A cysteine lies among tryptophans, tyrosines and histidines on a papain-like cysteine peptidase from Methylomagnum ishizawai, with lysines and arginines spread across the surrounding site. This enzyme is the target for a small helical binder. All structures and binding effects described here are computer predictions, not bench measurements.

Target sequence: MLYSRELCILSVGTSCQAEWQAHKNIELIAGITGIEHLTKRGTYLDYIITQPGCVIEWLREGGPAIPPLEELYIHGGRPRWDRYGFHFWHDFPRQEGSLEMIRENYENFISKRAHVRKNFDLAGRAKKLIVLWSNLQNNIHNGYIPEVCLDPVDYGVLMALKQEVARFFDRDIEFVVTTRPDRIVNPPAADDGLVIFEPDTSSWEGSDSQWTALFKRLLGAG

Starting binder: DDDEDDFEDDIQDALYELEYYFDIQFDFDPDEYTLEDAEETQEKIVENLLKRAKRRGYSDEKIDEMLEELFEFFAELLEEFLRFKKKRR

Co-folded model of the target and the binder:
């Protein structure tokens, strides 16, 4: 997330690109807003792979928690929290996954989860909260994460996610969906919170120009 | 807030960003990700950490401590990455 008392930009899924692009644009965002104390912080849903329906359930059950060791399994070679289908793709050493690897690294893993939980809870304290959801990332379709689906997501599920995030933080939020035409089902005819990108498969990071244009629109002339 | 918790939080955020960036590069063909790319990545993370430290008003001594931890961790990650590339060949 990007965080200050004036502004927070939080990612709630589905993967890494939205958080990464927010971080890349920190100087642009600080310049447009005049916020000198804007900082980069990792949060609970950053750099993990999730499904929006599972995030909804997770928020309803209290949100950020320490995953119990007995609920962690290897899936697609990497640790997954079976309760919510959260894939902790980057929280463990890059080795062939095993239950022993999870056990050996569990203390470090829960220390990381406690840190990013603290940062996630902080997001609700900002005067303005912009919440991003994105399924634009393409490197996962290369077979590295076979269960992480780039299948179309129903817009109604994303609106339910918006409601749960707003309820969790007990406040109004600005909710922004970035997606492709082939990755969204039942989109509304018009919604300022729905942003359709032209496909860009050049890197996992996505289209720098389209993300920059988005942040200018969200934070610029109002 | 300029207490010890803020200092530890800033270091942990930078270390996690560095670790995360290396892990993502393992999802690409490692032969295409070079040592020069890794050094450029580290330089960007260091630049952003220094900007944060300046905004928070950290002393030169605290900044030097943050950089030392980051460079030590970068060296560990780079060694692991080069080992992983050798195993693929």

The binder's first helix makes most of the initial contacts. Its Asp9, Asp13 and Tyr16 gather around the target's His115, its Ile24 and Phe28 rest on the target's Trp204, and its Asp27 pairs with the target's Arg94. The second helix passes the target's Thr39 and Arg41.

The first variant puts glutamate in place of Arg52 and tyrosine in place of Arg55, and computed binding goes down. In the starting design, these arginines respectively lean on the target's Thr39 and hydrogen-bond to its Glu36 backbone. The variant has no reliable placement, so its own contacts cannot be read.

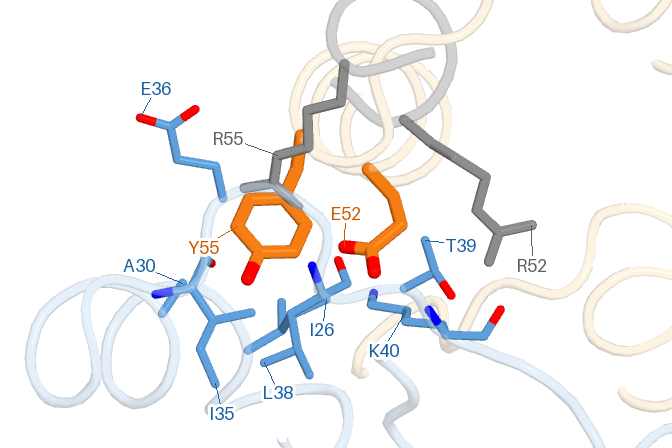
Glu52 and Tyr55 overlaid on the earlier pose near target Glu36 and Thr39, with old side chains gray, new ones orange and target residues blue. Throughout, dashed lines are the polar contacts of just the one model drawn; the text follows the consensus of the predictions, so the two can differ.

Leucine in place of Arg52, with arginine in place of Glu80, is expected to hurt. Position 52 borders the target's Thr39, while Glu80, on the third helix, has no lasting contact. The docking becomes uncertain, and neither mutation can be singled out.

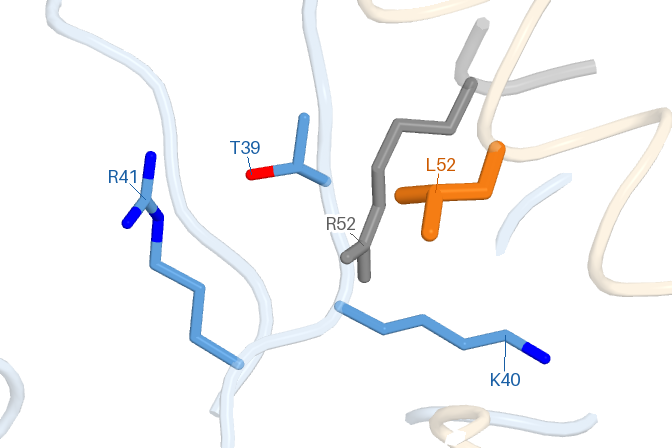
Leu52 overlaid on the earlier pose beside target Thr39, Lys40 and Arg41.

With tryptophan in place of Arg52 and methionine in place of Arg55, the binder is predicted to bind worse and finds no clear position. Methionine cannot reproduce arginine's hydrogen bond to the target's Glu36 backbone, though the bulky tryptophan could also be responsible.

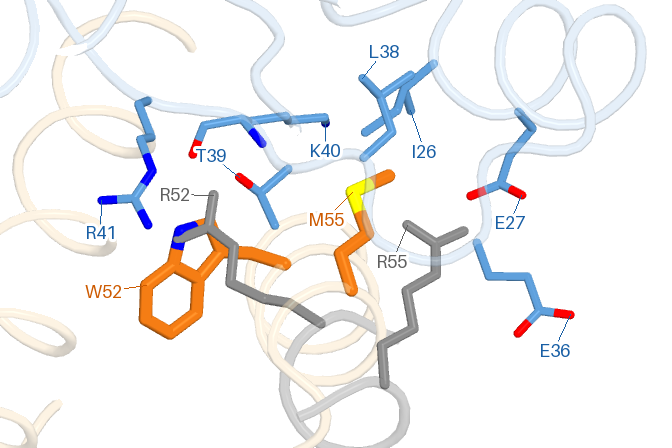
Trp52 and Met55 overlaid on the earlier pose near target Glu36 and Thr39.

Glutamate in place of Arg52, on its own, sends computed binding up, and this becomes the working design. The contact with the target's Thr39 fades, so the benefit may be electrostatic: an acid should suit the nearby Lys40 and Arg41 better than another positive charge. The comparison also implicates Tyr55 in the first variant's setback.

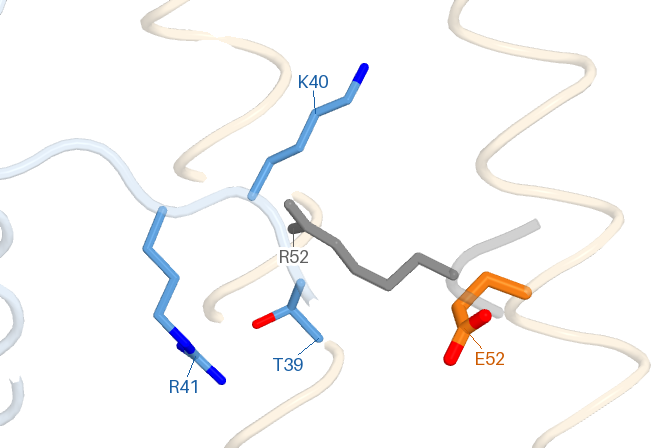
Glu52 beside target Thr39, Lys40 and Arg41.

Next come aspartate in place of both Glu17 and Tyr20, glutamine in place of Asp23, and tyrosine in place of Phe28. The set is expected to help and is carried forward. Tyr28 keeps a ring against the target's Trp204, reaches its Cys16, and adds hydrogen bonds to its His90 and Gln137, which phenylalanine's side chain cannot make. Asp20 trades hydrogen bonds for a salt bridge to the target's Lys112, despite lying near its Asp91. Gln23 gives up a salt bridge to the target's Arg94, and Asp17 makes only slight contact. The credit belongs to the group.

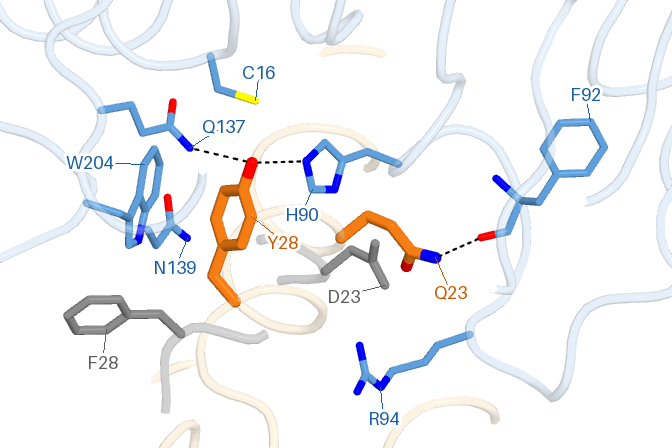
Tyr28 and Gln23 among target Cys16, His90, Arg94, Gln137 and Trp204.

Computed binding rises with threonine in place of Gln12, glutamine in place of Tyr21, tyrosine in place of Phe84 and alanine in place of Arg89, and all four stay. Positions 12 and 21 still touch the target's His115 and Trp20 respectively, position 84 leaves its Arg94, and position 89 remains out of contact. These changes explain little, although new hydrogen bonds appear elsewhere, from binder Asp29 to target Trp204 and binder Arg55 to target His37.

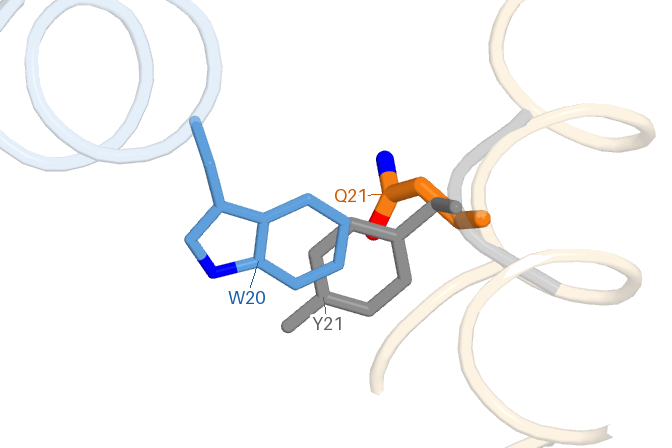
Gln21 next to target Trp20.

A variant with asparagine in place of Asp9, alanine in place of Asp10, aspartate in place of Tyr16 and methionine in place of Asp20 is predicted to bind far worse. Salt bridges to the target's Lys118 and Lys112 vanish. So do Tyr16's packing on the target's His115 and its hydrogen bond to the Lys112 backbone. Ala10 sheds only a glancing contact, and Met20's added packing on the target's His90 apparently cannot make up the losses.

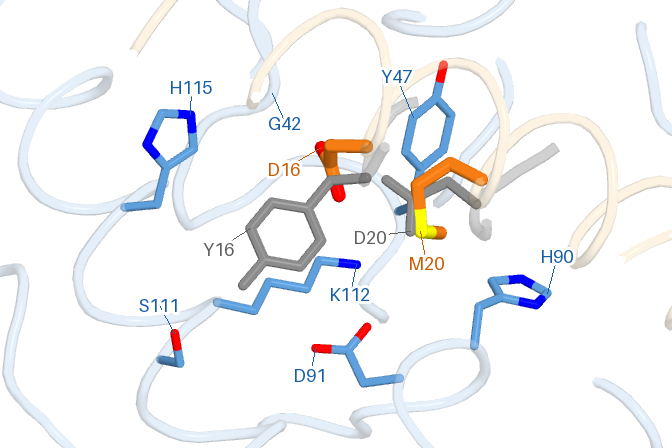
Asp16 and Met20 near target Tyr47, His90, Lys112 and His115.

Tyrosine in place of Glu52 leaves computed binding about level, so glutamate stays. The ring settles on the target's Thr39, which glutamate only grazes, while contacts elsewhere come and go. Position 52 seems not to require an acid; removing its arginine may be what mattered.

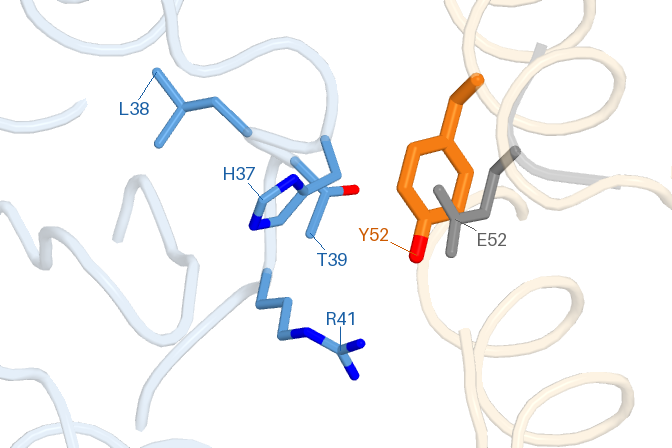
Tyr52 near target His37, Thr39 and Arg41.

Arginine in place of both Asp13 and Tyr16, leucine in place of Phe26 and alanine in place of Arg55 are together expected to hurt badly. No dependable complex emerges. Asp13 normally pairs with the target's Arg41 and hydrogen-bonds to its His115 and Asn119, so the new arginines plausibly meet repulsion from this basic patch. The side chains touching the target's Arg94 and His37 are replaced too.

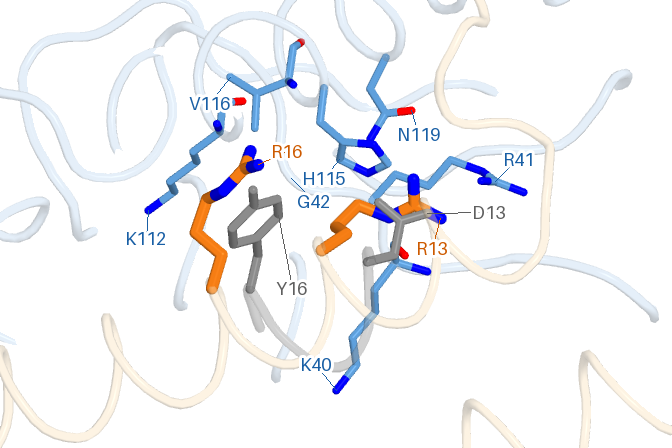
Arg13 and Arg16 overlaid on the earlier pose near target Arg41, Lys112, His115 and Asn119.

Computed binding drops sharply with lysine in place of both Tyr16 and Asp20, tryptophan in place of Tyr28 and glutamate in place of Asp29. The pose is unresolved, but both lysines would likely face the target's Lys112. Tryptophan also lacks the hydroxyl that Tyr28 offers the target's His90 and Gln137, and the longer Glu29 might disturb the hydrogen bond to its Trp204.

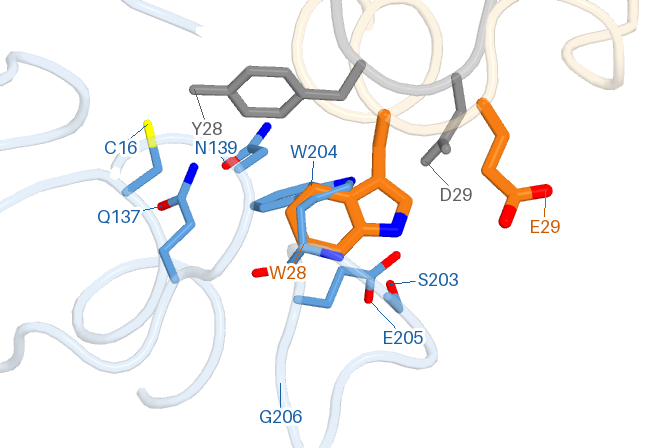
Trp28 and Glu29 overlaid on the earlier pose near target Cys16, Gln137, Trp204 and Glu205.

Another variant carries glutamate in place of Asp20, asparagine in place of Phe26, proline in place of Asp27 and phenylalanine in place of Asn48. It is predicted to bind much worse, with no settled placement. Proline is a natural suspect, since it can distort a helix and removes the acid bridging the target's Arg78 and Arg94. The other mutations, beside the target's Lys112, Arg94 and Lys40, may contribute.

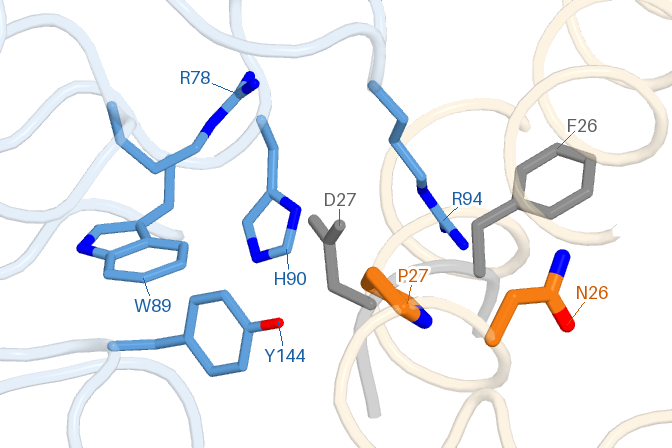
Pro27 and Asn26 near target Arg78, His90, Arg94 and Tyr144.

Glycine in place of Asp1 and glutamate in place of Asp27 send computed binding steeply down, leaving the docking uncertain. Asp1 has no steady partner, which points toward position 27. Glutamate preserves the charge but adds a carbon, suggesting that the target's Arg78, His90 and Arg94 need the acid at aspartate's reach.

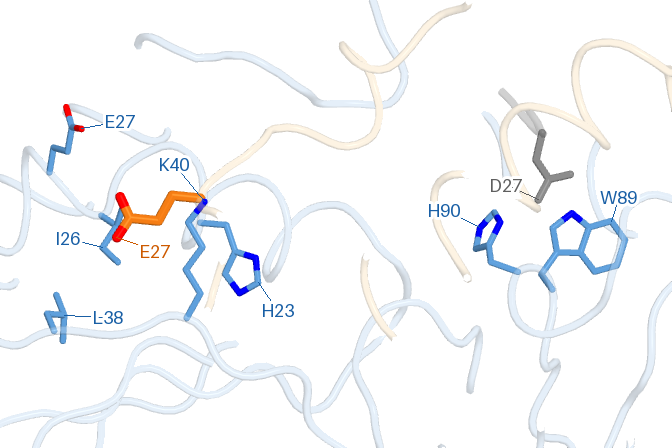
The binder's Glu27 overlaid on the earlier pose, with target Trp89 and His90 among the residues drawn.

Asparagine in place of Asp1, aspartate in place of Ile24, proline in place of Glu52 and tryptophan in place of Arg56 are expected to hurt severely. Ile24 normally nestles among the target's Trp20, Tyr47, His90 and Trp204, where burying a charge should be costly. Pro52 could also bend the second helix. Without a trustworthy pose, the causes remain entangled.

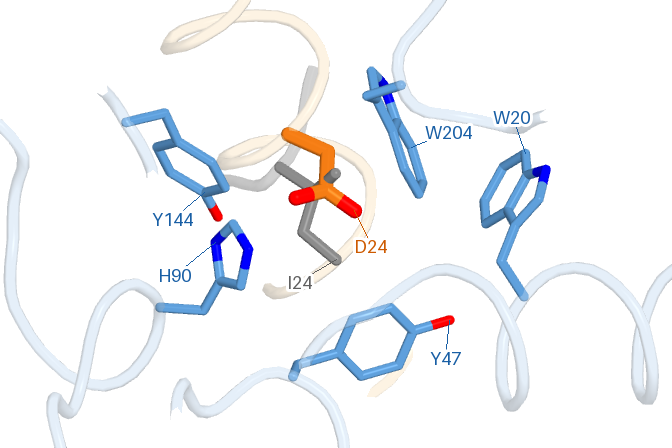
Asp24 among target Trp20, Tyr47, His90 and Trp204.

With tyrosine in place of Gln42 and valine in place of Arg56, the binder is predicted to bind better, and this becomes the working design. Neither new side chain holds a target contact, but valine removes a positive charge beside the target's Arg41, plausibly easing repulsion. Binder Asp17 also gains a salt bridge to target Lys40, while binder Arg55 loses its hydrogen bond to target His37. Tyr42's share is unknown.

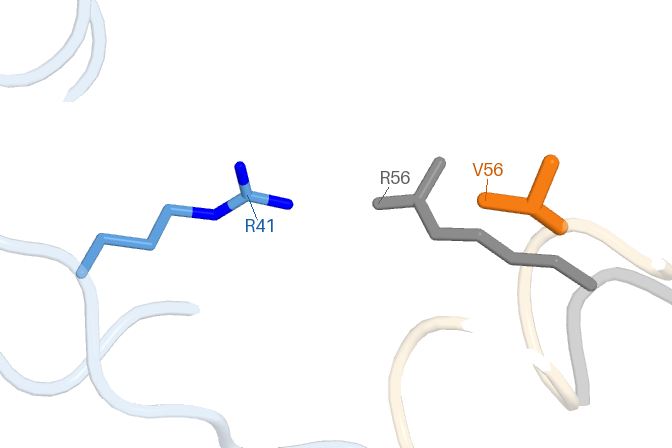
Val56 and the target's Arg41.

Computed binding falls a long way with phenylalanine in place of Tyr16, glutamate in place of Asp17, isoleucine in place of Gln21 and glutamate in place of Tyr28. The first three keep their main partners, though Phe16 cannot hydrogen-bond to the target's Lys112 backbone. Glu28 retains the target's Trp204 but loses its Cys16, His90 and Gln137. Both tyrosine replacements therefore look suspect.

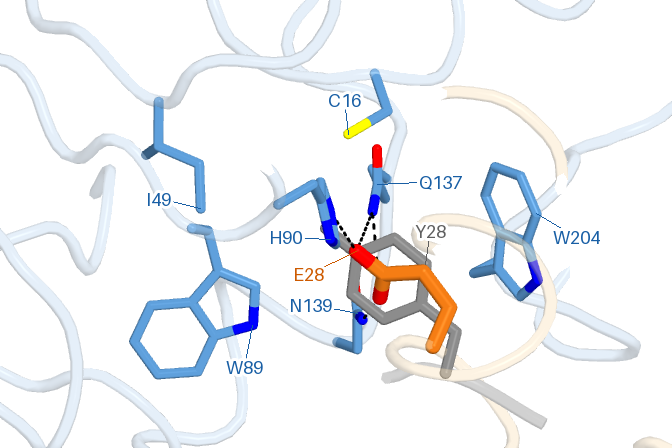
Glu28 near target Cys16, His90, Gln137 and Trp204.

Valine in place of Phe26 and leucine in place of Tyr84 are expected to hurt greatly, and no convincing arrangement remains. In the working design, Phe26's backbone hydrogen-bonds to the target's Arg94, while Tyr84 now both packs against that arginine and hydrogen-bonds to it. Removing both rings may leave it poorly supported or unsettle the binder's fold.

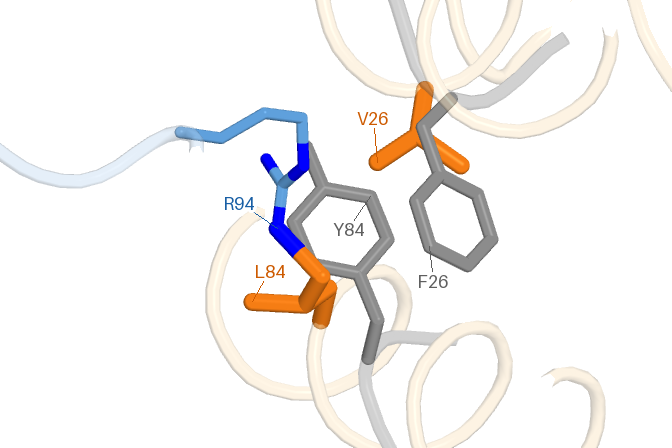
Val26 and Leu84 beside target Arg94.

Valine in place of Ile24 makes little difference to computed binding, and isoleucine stays. The smaller side chain loses the target's Trp20 but keeps its Tyr47, His90 and Trp204, so this pocket appears to tolerate a slightly smaller hydrophobic residue.

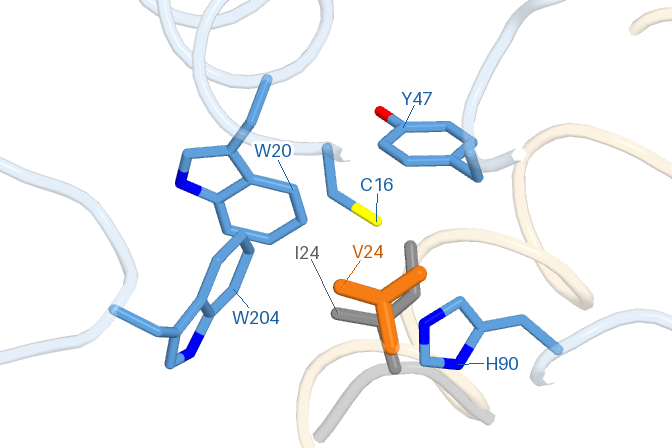
Val24 among target Trp20, Tyr47, His90 and Trp204.

The best design overall is the one that gained Tyr42 and Val56. It has a confidently modelled interface and is predicted to bind far better than the start.

Final binder: DDDEDDFEDDITDALYDLEDQFQIQFDYDPDEYTLEDAEETYEKIVENLLKEAKRVGYSDEKIDEMLEELFEFFAELLEEFLRYKKKRA

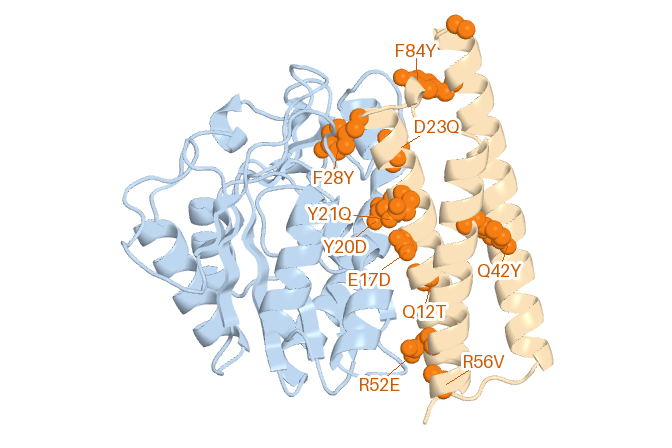
The final complex, target pale blue and binder pale orange, with side chains that differ from the start as orange spheres.

Against this target, the predictions favor a first helix that combines hydrophobic packing with well-placed acids. Binder position 24 suits isoleucine or valine in the aromatic pocket. Tyrosine suits position 28, where it reaches the target's His90 and Gln137, and position 16, against its Lys112 and His115. Aspartates at binder positions 9, 13, 17 and 20 meet the target's Lys118, Arg41, Lys40 and Lys112, and the one at 27 spans its Arg78 and Arg94. Binder Phe26 and Tyr84, flanking that last arginine, are worth keeping, as is Arg55.

The predictions discourage positive charge at binder positions 13, 16, 20, 52 and 56, a charge at 24, proline in the contacting helices, and even a slightly longer acid at 27. Most of these preferences are inferred from mutations made in groups, so the overall pattern is firmer than any single assignment.